# Antibody substitutions against a DUF1450 domain-containing protein

The target is a DUF1450 domain-containing protein from Chloroflexota.

Target sequence: MPKNSHKVKLALKYCGSCNPHVDLTRIARHLTKVAEARGDFQLVPLPEDGIDVVVILCGCPRACGNKAEVRARAGQSLLTAGESVNGRHVPEAHLPSTVEQELIKILDS

Starting antibody Fv, numbered sequentially along its heavy (HC) and light (LC) chains: VH: EVQLQESGPGLVKPSETLSLTCTVSGFSLTGYPVSWVRQPPGKGLEWLGVMTRSGKARYNSVFKSRLTISKDNSKNQVSLKLSSVTAADTAVYYCARNSYSVNAIDYWGQGTLVTVSS VL: DIVLTQSPDSLAVSLGERATINCRASESVYQNFQNVLHWFQQKPGQPPKLLIYRASIRASGIPDRFSGSGSRTDFTLTISSLQAEDVAVYYCHQRLSNPQTFGGGTKVEIK

The two are predicted to dock like this:
Amino acid sequence: MPKNSHKVKLALKYCGSCNPHVDLTRIARHLTKVAEARGDFQLVPLPEDGIDVVVILCGCPRACGNKAEVRARAGQSLLTAGESVNGRHVPEAHLPSTVEQELIKILDS
Amino acid sequence: EVQLQESGPGLVKPSETLSLTCTVSGFSLTGYPVSWVRQPPGKGLEWLGVMTRSGKARYNSVFKSRLTISKDNSKNQVSLKLSSVTAADTAVYYCARNSYSVNAIDYWGQGTLVTVSS
Amino acid sequence: DIVLTQSPDSLAVSLGERATINCRASESVYQNFQNVLHWFQQKPGQPPKLLIYRASIRASGIPDRFSGSGSRTDFTLTISSLQAEDVAVYYCHQRLSNPQTFGGGTKVEIK
Repeated sequence: MPKNSHKVKLALKYCGSCNPHVDLTRIARHLTKVAEARGDFQLVPLPEDGIDVVVILCGCPRACGNKAEVRARAGQSLLTAGESVNGRHVPEAHLPSTVEQELIKILDS
Repeated sequence: EVQLQESGPGLVKPSETLSLTCTVSGFSLTGYPVSWVRQPPGKGLEWLGVMTRSGKARYNSVFKSRLTISKDNSKNQVSLKLSSVTAADTAVYYCARNSYSVNAIDYWGQGTLVTVSS
Repeated sequence: DIVLTQSPDSLAVSLGERATINCRASESVYQNFQNVLHWFQQKPGQPPKLLIYRASIRASGIPDRFSGSGSRTDFTLTISSLQAEDVAVYYCHQRLSNPQTFGGGTKVEIK
């Protein structure tokens, strides 16, 4: 375990094949702004070691990117799949704030 | 090397406040929550509460009215106070680090015995 | 509160033989595609040590004779070939919901 890690590591995994009914870049951009504002977590590339949370960003309910090998890269995962977060319906306008809220719950646990 | 070390008085009188300090090294309290867990002699483990990264404490409801957990990030210290103690509070007290990357407690202190006696 | 019930309370196993420890949760500890159930080893006079996390993953430095299995409410810790240094009390632990809880422990001894 890195002795000098002061920020929680967050990685994003885009689902590559789904219909773009929701704007996944809005979610990613929002999380980037939250990371900059809070300073207590950082976005890292998926190949990084020691990832604490992976956010799986899927544009449709099929969630093709929610694979066991992706989830195994991190201690916990959050799934967005179309208009849902972890299986709960969330209107598109609320996806960025809902993902942020779920992430904060993990970071404060 | 990750280390946690509990310290404080080993003997506390009934009705008084038990006060312990957990000093950590090899990691930052801004990155990791720290739990307090106790073990009465010959018995199992009992979770008391956790100090989160952000500075909020969360308590086992059984102890909530008597328990305060706080931290000082700059001193690398997490403190425990348990008021109005009785003999039932005699135990080894541990502090333990939580890790998000494994979603578990991953390191424990050595523990300190606190005896509640007249 | 999620109650964890371990069985047996104690067991004696000959060196080199298999030890099996069970943990049953009063409610599922499965959430977001993982079981938030862990195993700790506590040798006499020592603090607990993380052995298995998320039901089945060995912590760093843990020998492969230790394995965990199970899901949702029923979990098993197996020591495939008991060694003298494995004499300890073993606890299951859930971190899914507060309060975090531990099983009552299983004492493992050499027969």

All structures and binding effects here are computed predictions rather than experimental measurements.

## Phenylalanine in place of HC Arg97, alanine in place of HC Tyr100

Problem: What does this pair do in CDR-H3?

Solution: Predicted binding is much weaker, and no reliable pose emerges. HC Arg97 has no stable target contact, but HC Tyr100 rests against target Val8, Asp52 and Leu107, a surface alanine is probably too small to cover.

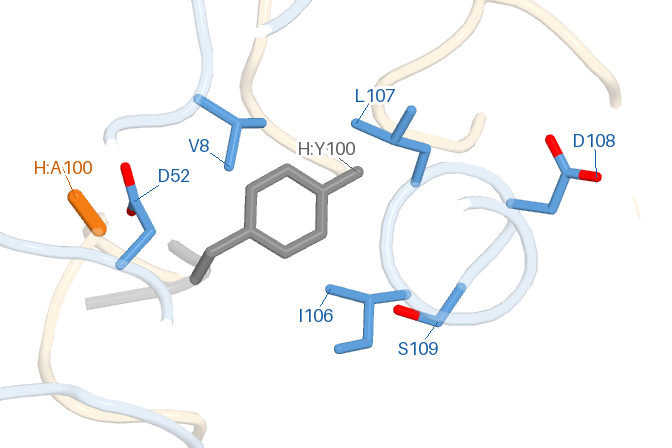
Alanine (new, orange) in place of HC Tyr100 (old, gray), with target Val8, Asp52 and Leu107 (blue). Only one of the repeated predictions is pictured each time, with dashes for its possible hydrogen bonds; the text goes by what most predictions agree on, which may be fewer bonds.

## Tyrosine in place of HC Ser28 and HC Pro33

Problem: Can CDR-H1 take two more aromatic rings?

Solution: The pair is predicted to impair binding severely, leaving the pose uncertain. The original residues only graze target His6 and Ser109, respectively. The rings might crowd the interface or reshape the loop.

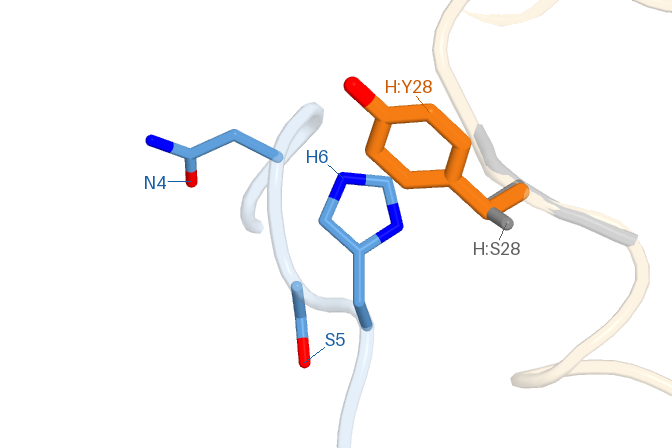
Tyrosine in place of HC Ser28, overlaid on the earlier pose near target His6.

## Phenylalanine in place of HC Tyr100, lysine in place of LC Arg95

Problem: Do conservative substitutions in both third loops matter?

Solution: Predicted binding is stronger, and this becomes the working design. HC Phe100 keeps the packing against target Val8, Asp52 and Leu107 without tyrosine's hydrogen bond to the Leu107 backbone, suggesting that the ring matters more than the hydroxyl. LC Lys95 gives up a faint contact with target Ser109.

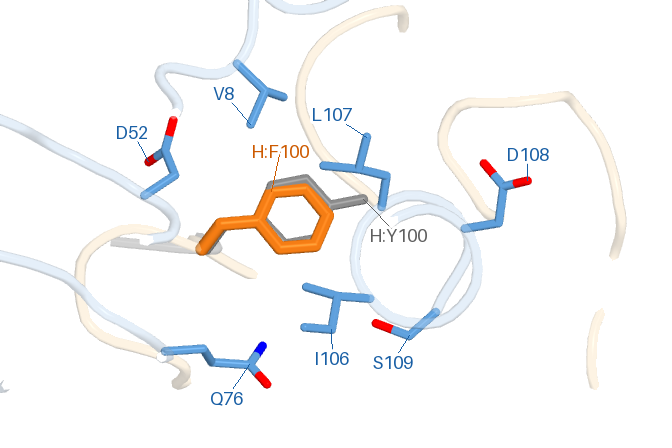
Phenylalanine in place of HC Tyr100, beside target Val8, Asp52 and Leu107.

## Glutamine in place of HC Ser28, asparagine in place of HC Phe100

Problem: How do amides fare in CDR-H1 and CDR-H3?

Solution: Predicted binding is far weaker. HC Gln28 gains packing against target His6, but polar HC Asn100 keeps only Asp52, abandoning hydrophobic Val8 and Leu107. HC Arg53 also loses its salt bridge to target Asp40.

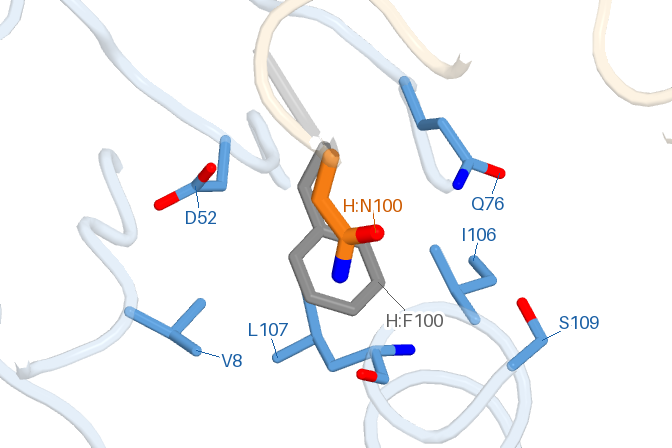
Asparagine in place of HC Phe100, with target Val8, Asp52 and Leu107.

## Lysine in place of HC Arg53, threonine in place of HC Lys56

Problem: What follows from these two CDR-H2 substitutions?

Solution: They are predicted to impair binding greatly. The pose shifts, and HC Lys53 pairs with target Asp52, whereas arginine paired with Asp40. HC Arg58 and HC Ser101 lose hydrogen bonds. HC position 56 has no lasting contact either way.

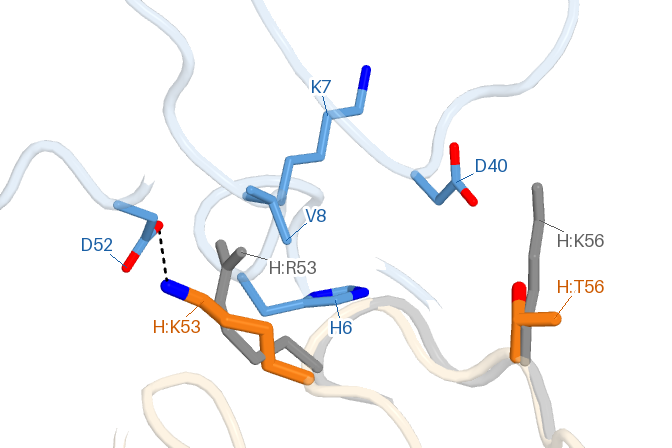
Lysine in place of HC Arg53 and threonine in place of HC Lys56, with the old binder overlaid on the new pose near target Asp40 and Asp52.

## Isoleucine in place of HC Val102, glycine in place of LC Phe33

Problem: What if CDR-H3 gains a carbon while CDR-L1 sheds a ring?

Solution: Predicted binding is much weaker. HC Ile102, like valine, just brushes target Gly75. Glycine removes the packing of LC Phe33 against target Arg71 and may also loosen the loop.

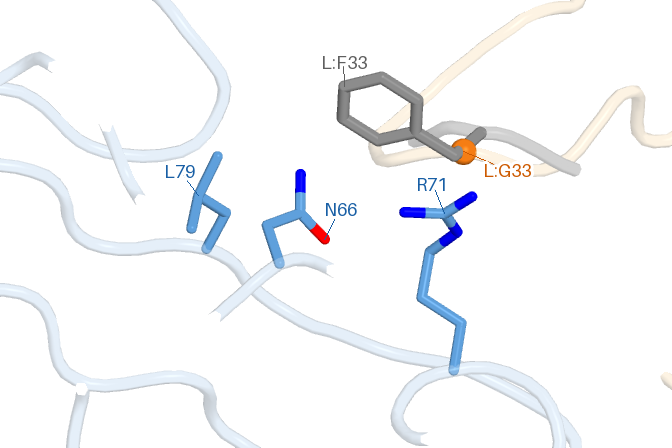
Glycine in place of LC Phe33, near target Arg71 and Leu79.

## Threonine in place of HC Lys56, tyrosine in place of LC Asn98

Problem: How does this CDR-H2 and CDR-L3 combination fare?

Solution: It is predicted to impair binding sharply. Neither position holds a target contact before or after, so the effect is presumably indirect. HC Arg58 and HC Ser101 again lose their hydrogen bonds to target Asp108 and Asp52.

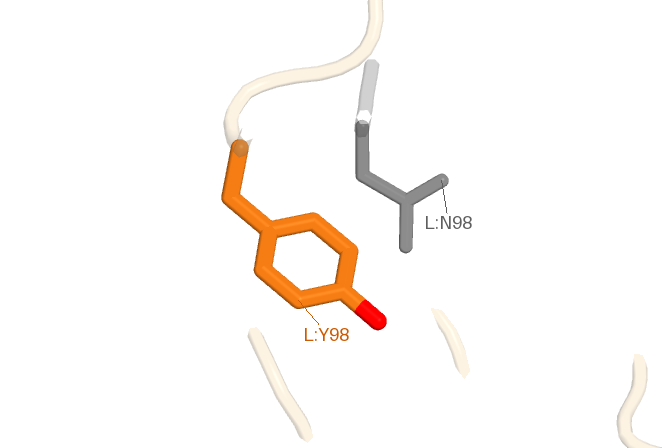
Tyrosine in place of LC Asn98, with no target residue close enough to draw.

## Asparagine in place of HC Ser54, aspartate in place of LC Asn35

Problem: What comes of polar exchanges in CDR-H2 and CDR-L1?

Solution: They are predicted to improve binding, and both enter the working design. HC Asn54 hydrogen-bonds to target Asp108, which the shorter serine only grazes in the preceding design. LC Asp35 makes no stable contact, though LC Phe33 gains packing against target Leu79. Either substitution could contribute.

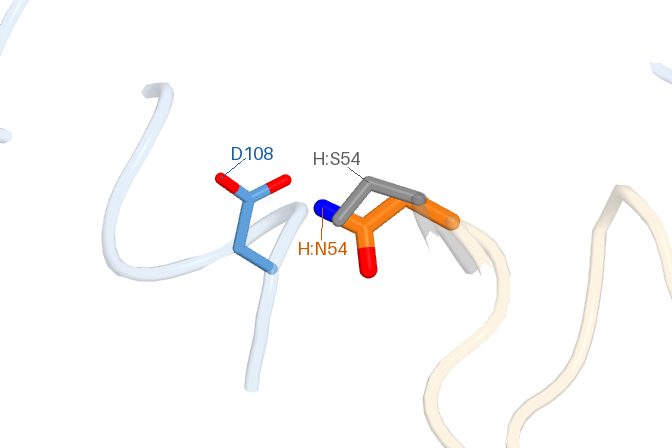
Asparagine in place of HC Ser54, beside target Asp108.

## Serine in place of HC Gly31, lysine in place of HC Arg58

Problem: Do these modest CDR-H1 and CDR-H2 substitutions help?

Solution: Predicted binding is weaker. HC Ser31 adds a hydrogen bond to the backbone of target His6, but HC Lys58 loses arginine's bond to the Asp108 backbone. The loss may outweigh the gain.

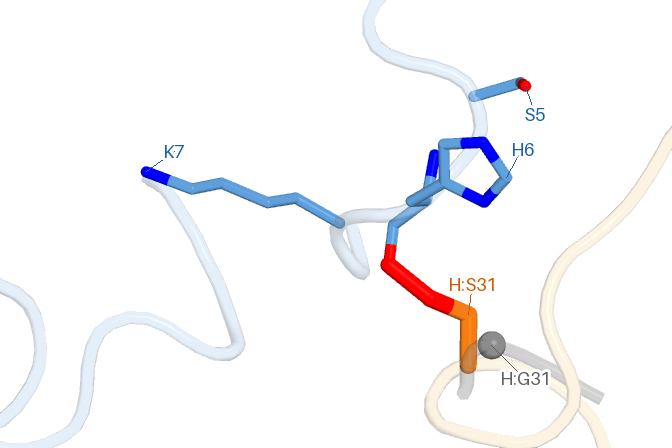
Serine in place of HC Gly31, beside target His6.

## Glutamine in place of HC Thr30, tyrosine in place of LC Asn32

Problem: Do longer side chains suit both first loops?

Solution: This step is predicted to impair binding. HC Gln30 loses threonine's packing against target Asn4, and LC Tyr32 trades a hydrogen bond to target Asn86 for packing. Compact polar residues may fit these spots better.

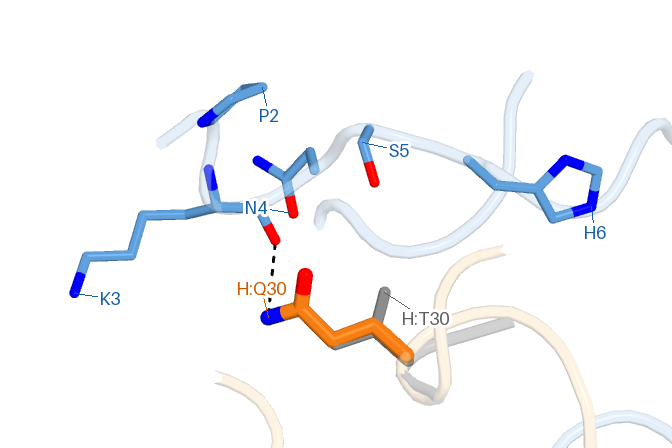
Glutamine in place of HC Thr30, near target Asn4 and Ser5.

## Serine in place of HC Thr30, glycine in place of HC Ser101

Problem: What does trimming CDR-H1 and CDR-H3 do?

Solution: Predicted binding is far weaker. HC Ser30 no longer packs against target Asn4. HC Gly101 retains backbone hydrogen bonds to target Asp52 and Gly75 but loses packing against Asp52, and its flexibility may unsettle the loop.

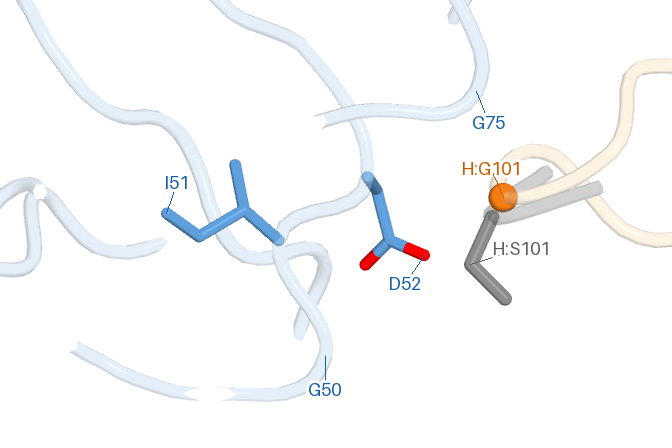
Glycine in place of HC Ser101, near target Asp52 and Gly75.

## Asparagine in place of HC Arg53, valine in place of LC Arg54

Problem: Can both second loops spare an arginine?

Solution: Predicted binding is weaker. Short, neutral HC Asn53 loses the salt bridge to target Asp40, the backbone bond to Leu107 and most packing. LC Val54 cannot reproduce arginine's hydrogen bond to the target Gly75 backbone.

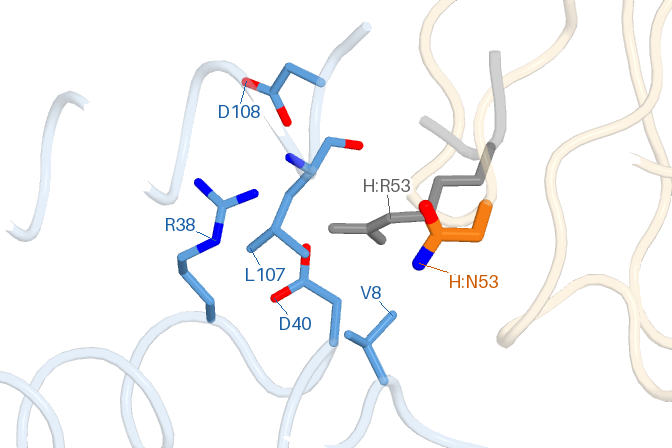
Asparagine in place of HC Arg53, with target Val8, Asp40 and Leu107.

## Methionine in place of LC Phe33, serine in place of LC Gln34

Problem: How does CDR-L1 respond to neighboring substitutions?

Solution: Predicted binding is essentially unchanged, so the working design stays. Flexible LC Met33 keeps target Arg71 and Leu79 and adds Ser77 and Leu78, while LC Ser34 loses the hydrogen bond to the Gly75 backbone. The effects may cancel.

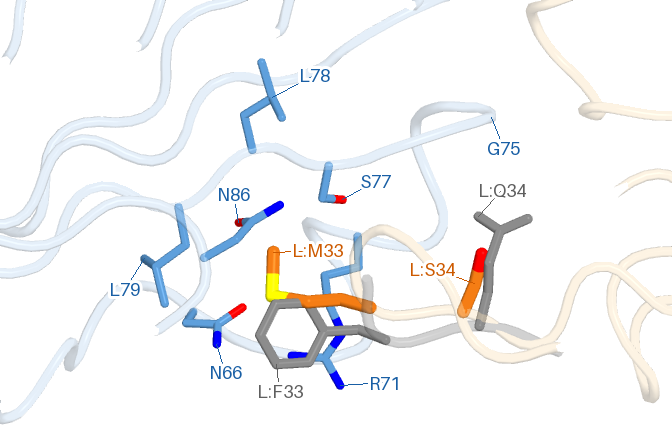
Methionine in place of LC Phe33 and serine in place of LC Gln34, near target Arg71, Gly75 and Leu79.

## Lysine in place of HC Arg53, phenylalanine in place of HC Asn98

Problem: How does this CDR-H2 lysine fare with a CDR-H3 partner?

Solution: The pair is predicted to improve binding and joins the working design. This time HC Lys53 preserves the salt bridge to target Asp40 and the backbone bond to Leu107, while HC Asn54 gains a bond to Asp40. HC Phe98 has no stable target contact but might support its loop. Lysine's earlier setback therefore seems to depend on context.

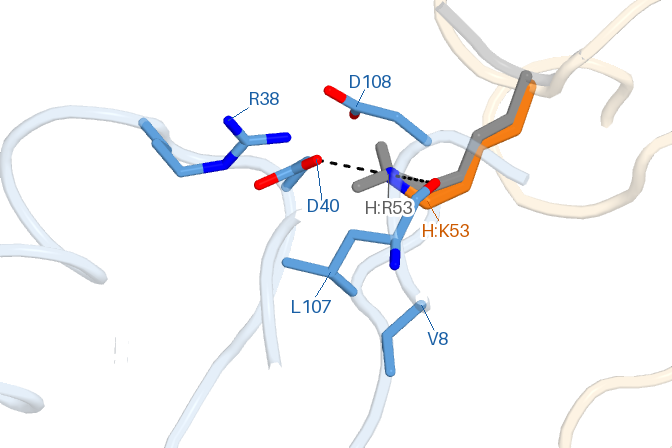
Lysine in place of HC Arg53, with target Val8, Asp40 and Leu107.

## Arginine in place of HC Ser28, isoleucine in place of HC Phe100

Problem: What do a charge in CDR-H1 and a branched residue in CDR-H3 bring?

Solution: Predicted binding is much weaker. HC Arg28 only skims target Asn4. HC Ile100 gains a backbone bond to target Gln76 but loses the ring's packing against Val8, Asp52 and Ile106, suggesting that hydrophobicity alone is insufficient.

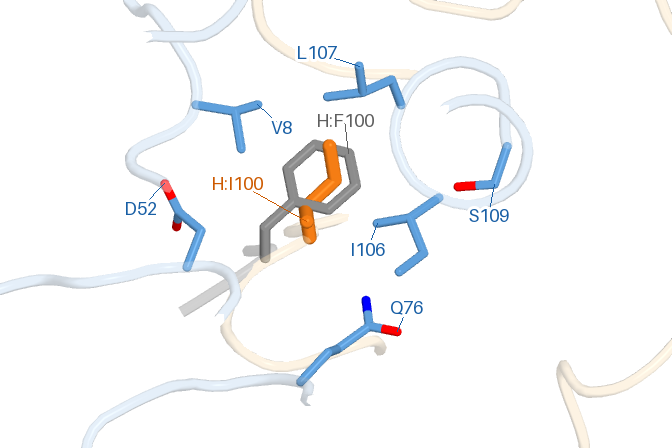
Isoleucine in place of HC Phe100, with target Val8, Asp52, Gln76 and Ile106.

## Asparagine in place of HC Thr52, leucine in place of HC Lys53

Problem: How do adjacent neutral substitutions affect CDR-H2?

Solution: They are predicted to impair binding. HC Asn52 gains a bond to the target Asp108 backbone but stops packing against Ser109. HC Leu53, lacking a charged tip, forfeits the Asp40 salt bridge and the Leu107 hydrogen bond.

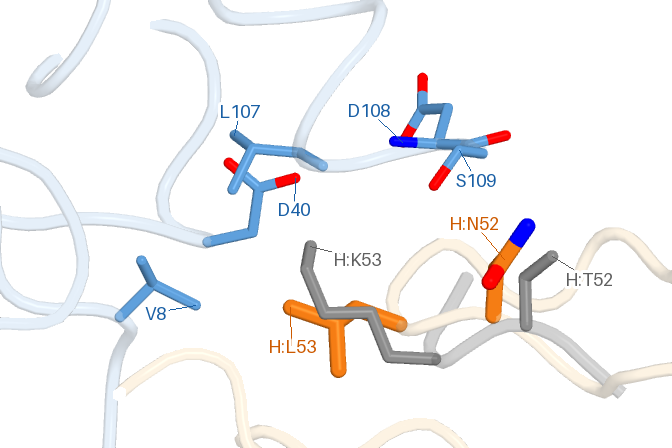
Asparagine in place of HC Thr52 and leucine in place of HC Lys53, near target Asp40, Leu107 and Asp108.

## Glutamate in place of HC Lys53, isoleucine in place of LC Arg54

Problem: What happens with an acid in CDR-H2 and a hydrophobe in CDR-L2?

Solution: Predicted binding is far weaker, with no dependable pose. Glutamate would probably repel target Asp40, and isoleucine's side chain cannot replace arginine's hydrogen bond, here to the Ala74 backbone.

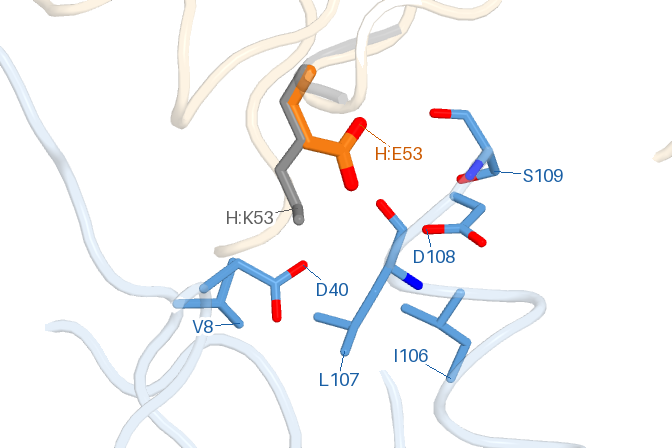
Glutamate in place of HC Lys53, overlaid on the earlier pose near target Asp40 and Asp108.

## Leucine in place of HC Phe100, histidine in place of HC Ser101

Problem: Does this CDR-H3 pair suit the target?

Solution: Predicted binding is weaker. HC Leu100 keeps the ring's partners and adds target Val53, while HC His101 reaches Gly50 and Ile51. However, HC Asn54 and HC Asn103 lose hydrogen bonds to target Asp40 and Gln76, perhaps offsetting those gains.

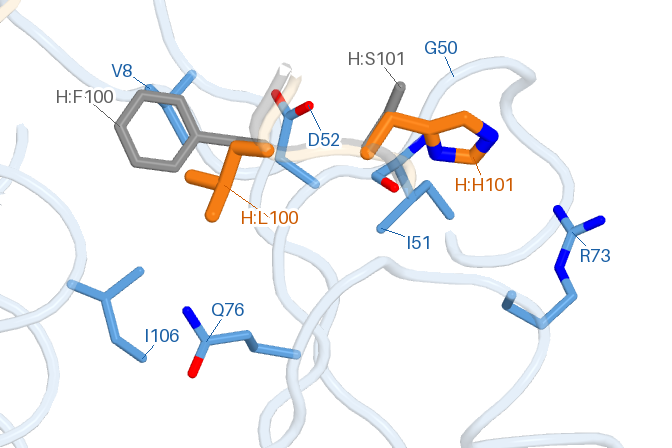
Leucine in place of HC Phe100 and histidine in place of HC Ser101, near target Val8, Ile51 and Asp52.

## The final design and the target's preferences

The best design carries HC Lys53, Asn54, Phe98 and Phe100 with LC Asp35 and Lys95. Its predicted binding is much stronger than the starting antibody's, and its interface is modelled with confidence.

Final sequence: VH: EVQLQESGPGLVKPSETLSLTCTVSGFSLTGYPVSWVRQPPGKGLEWLGVMTKNGKARYNSVFKSRLTISKDNSKNQVSLKLSSVTAADTAVYYCARFSFSVNAIDYWGQGTLVTVSS VL: DIVLTQSPDSLAVSLGERATINCRASESVYQNFQDVLHWFQQKPGQPPKLLIYRASIRASGIPDRFSGSGSRTDFTLTISSLQAEDVAVYYCHQKLSNPQTFGGGTKVEIK

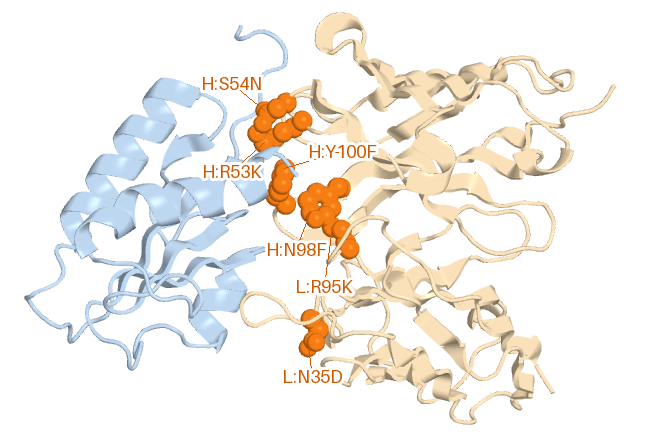
The final complex, target pale blue and binder pale orange, with side chains that differ from the start as orange spheres.

Because substitutions come in pairs, individual credit remains an inference. The predictions favor an aromatic ring at HC position 100 against target Val8, Asp52 and Ile106, and a long, positive side chain at HC position 53 for Asp40 and the Leu107 backbone. They also favor HC Asn54 and HC Arg58 bonding around target Asp108, compact HC Thr30 near the target's N-terminus, and HC Ser101 against Asp52.

On the light chain, they favor a large hydrophobe at position 33 against target Arg71 and Leu79, with LC Asn32 bonding to target Asn86 and LC Arg54 to the backbone around Ala74 and Gly75.

The predictions argue against nonaromatic residues at HC position 100, neutral or acidic ones at HC position 53, and glycine at HC position 101 or LC position 33. Threonine at HC position 56 also merits caution, since both designs containing it have much weaker predicted binding.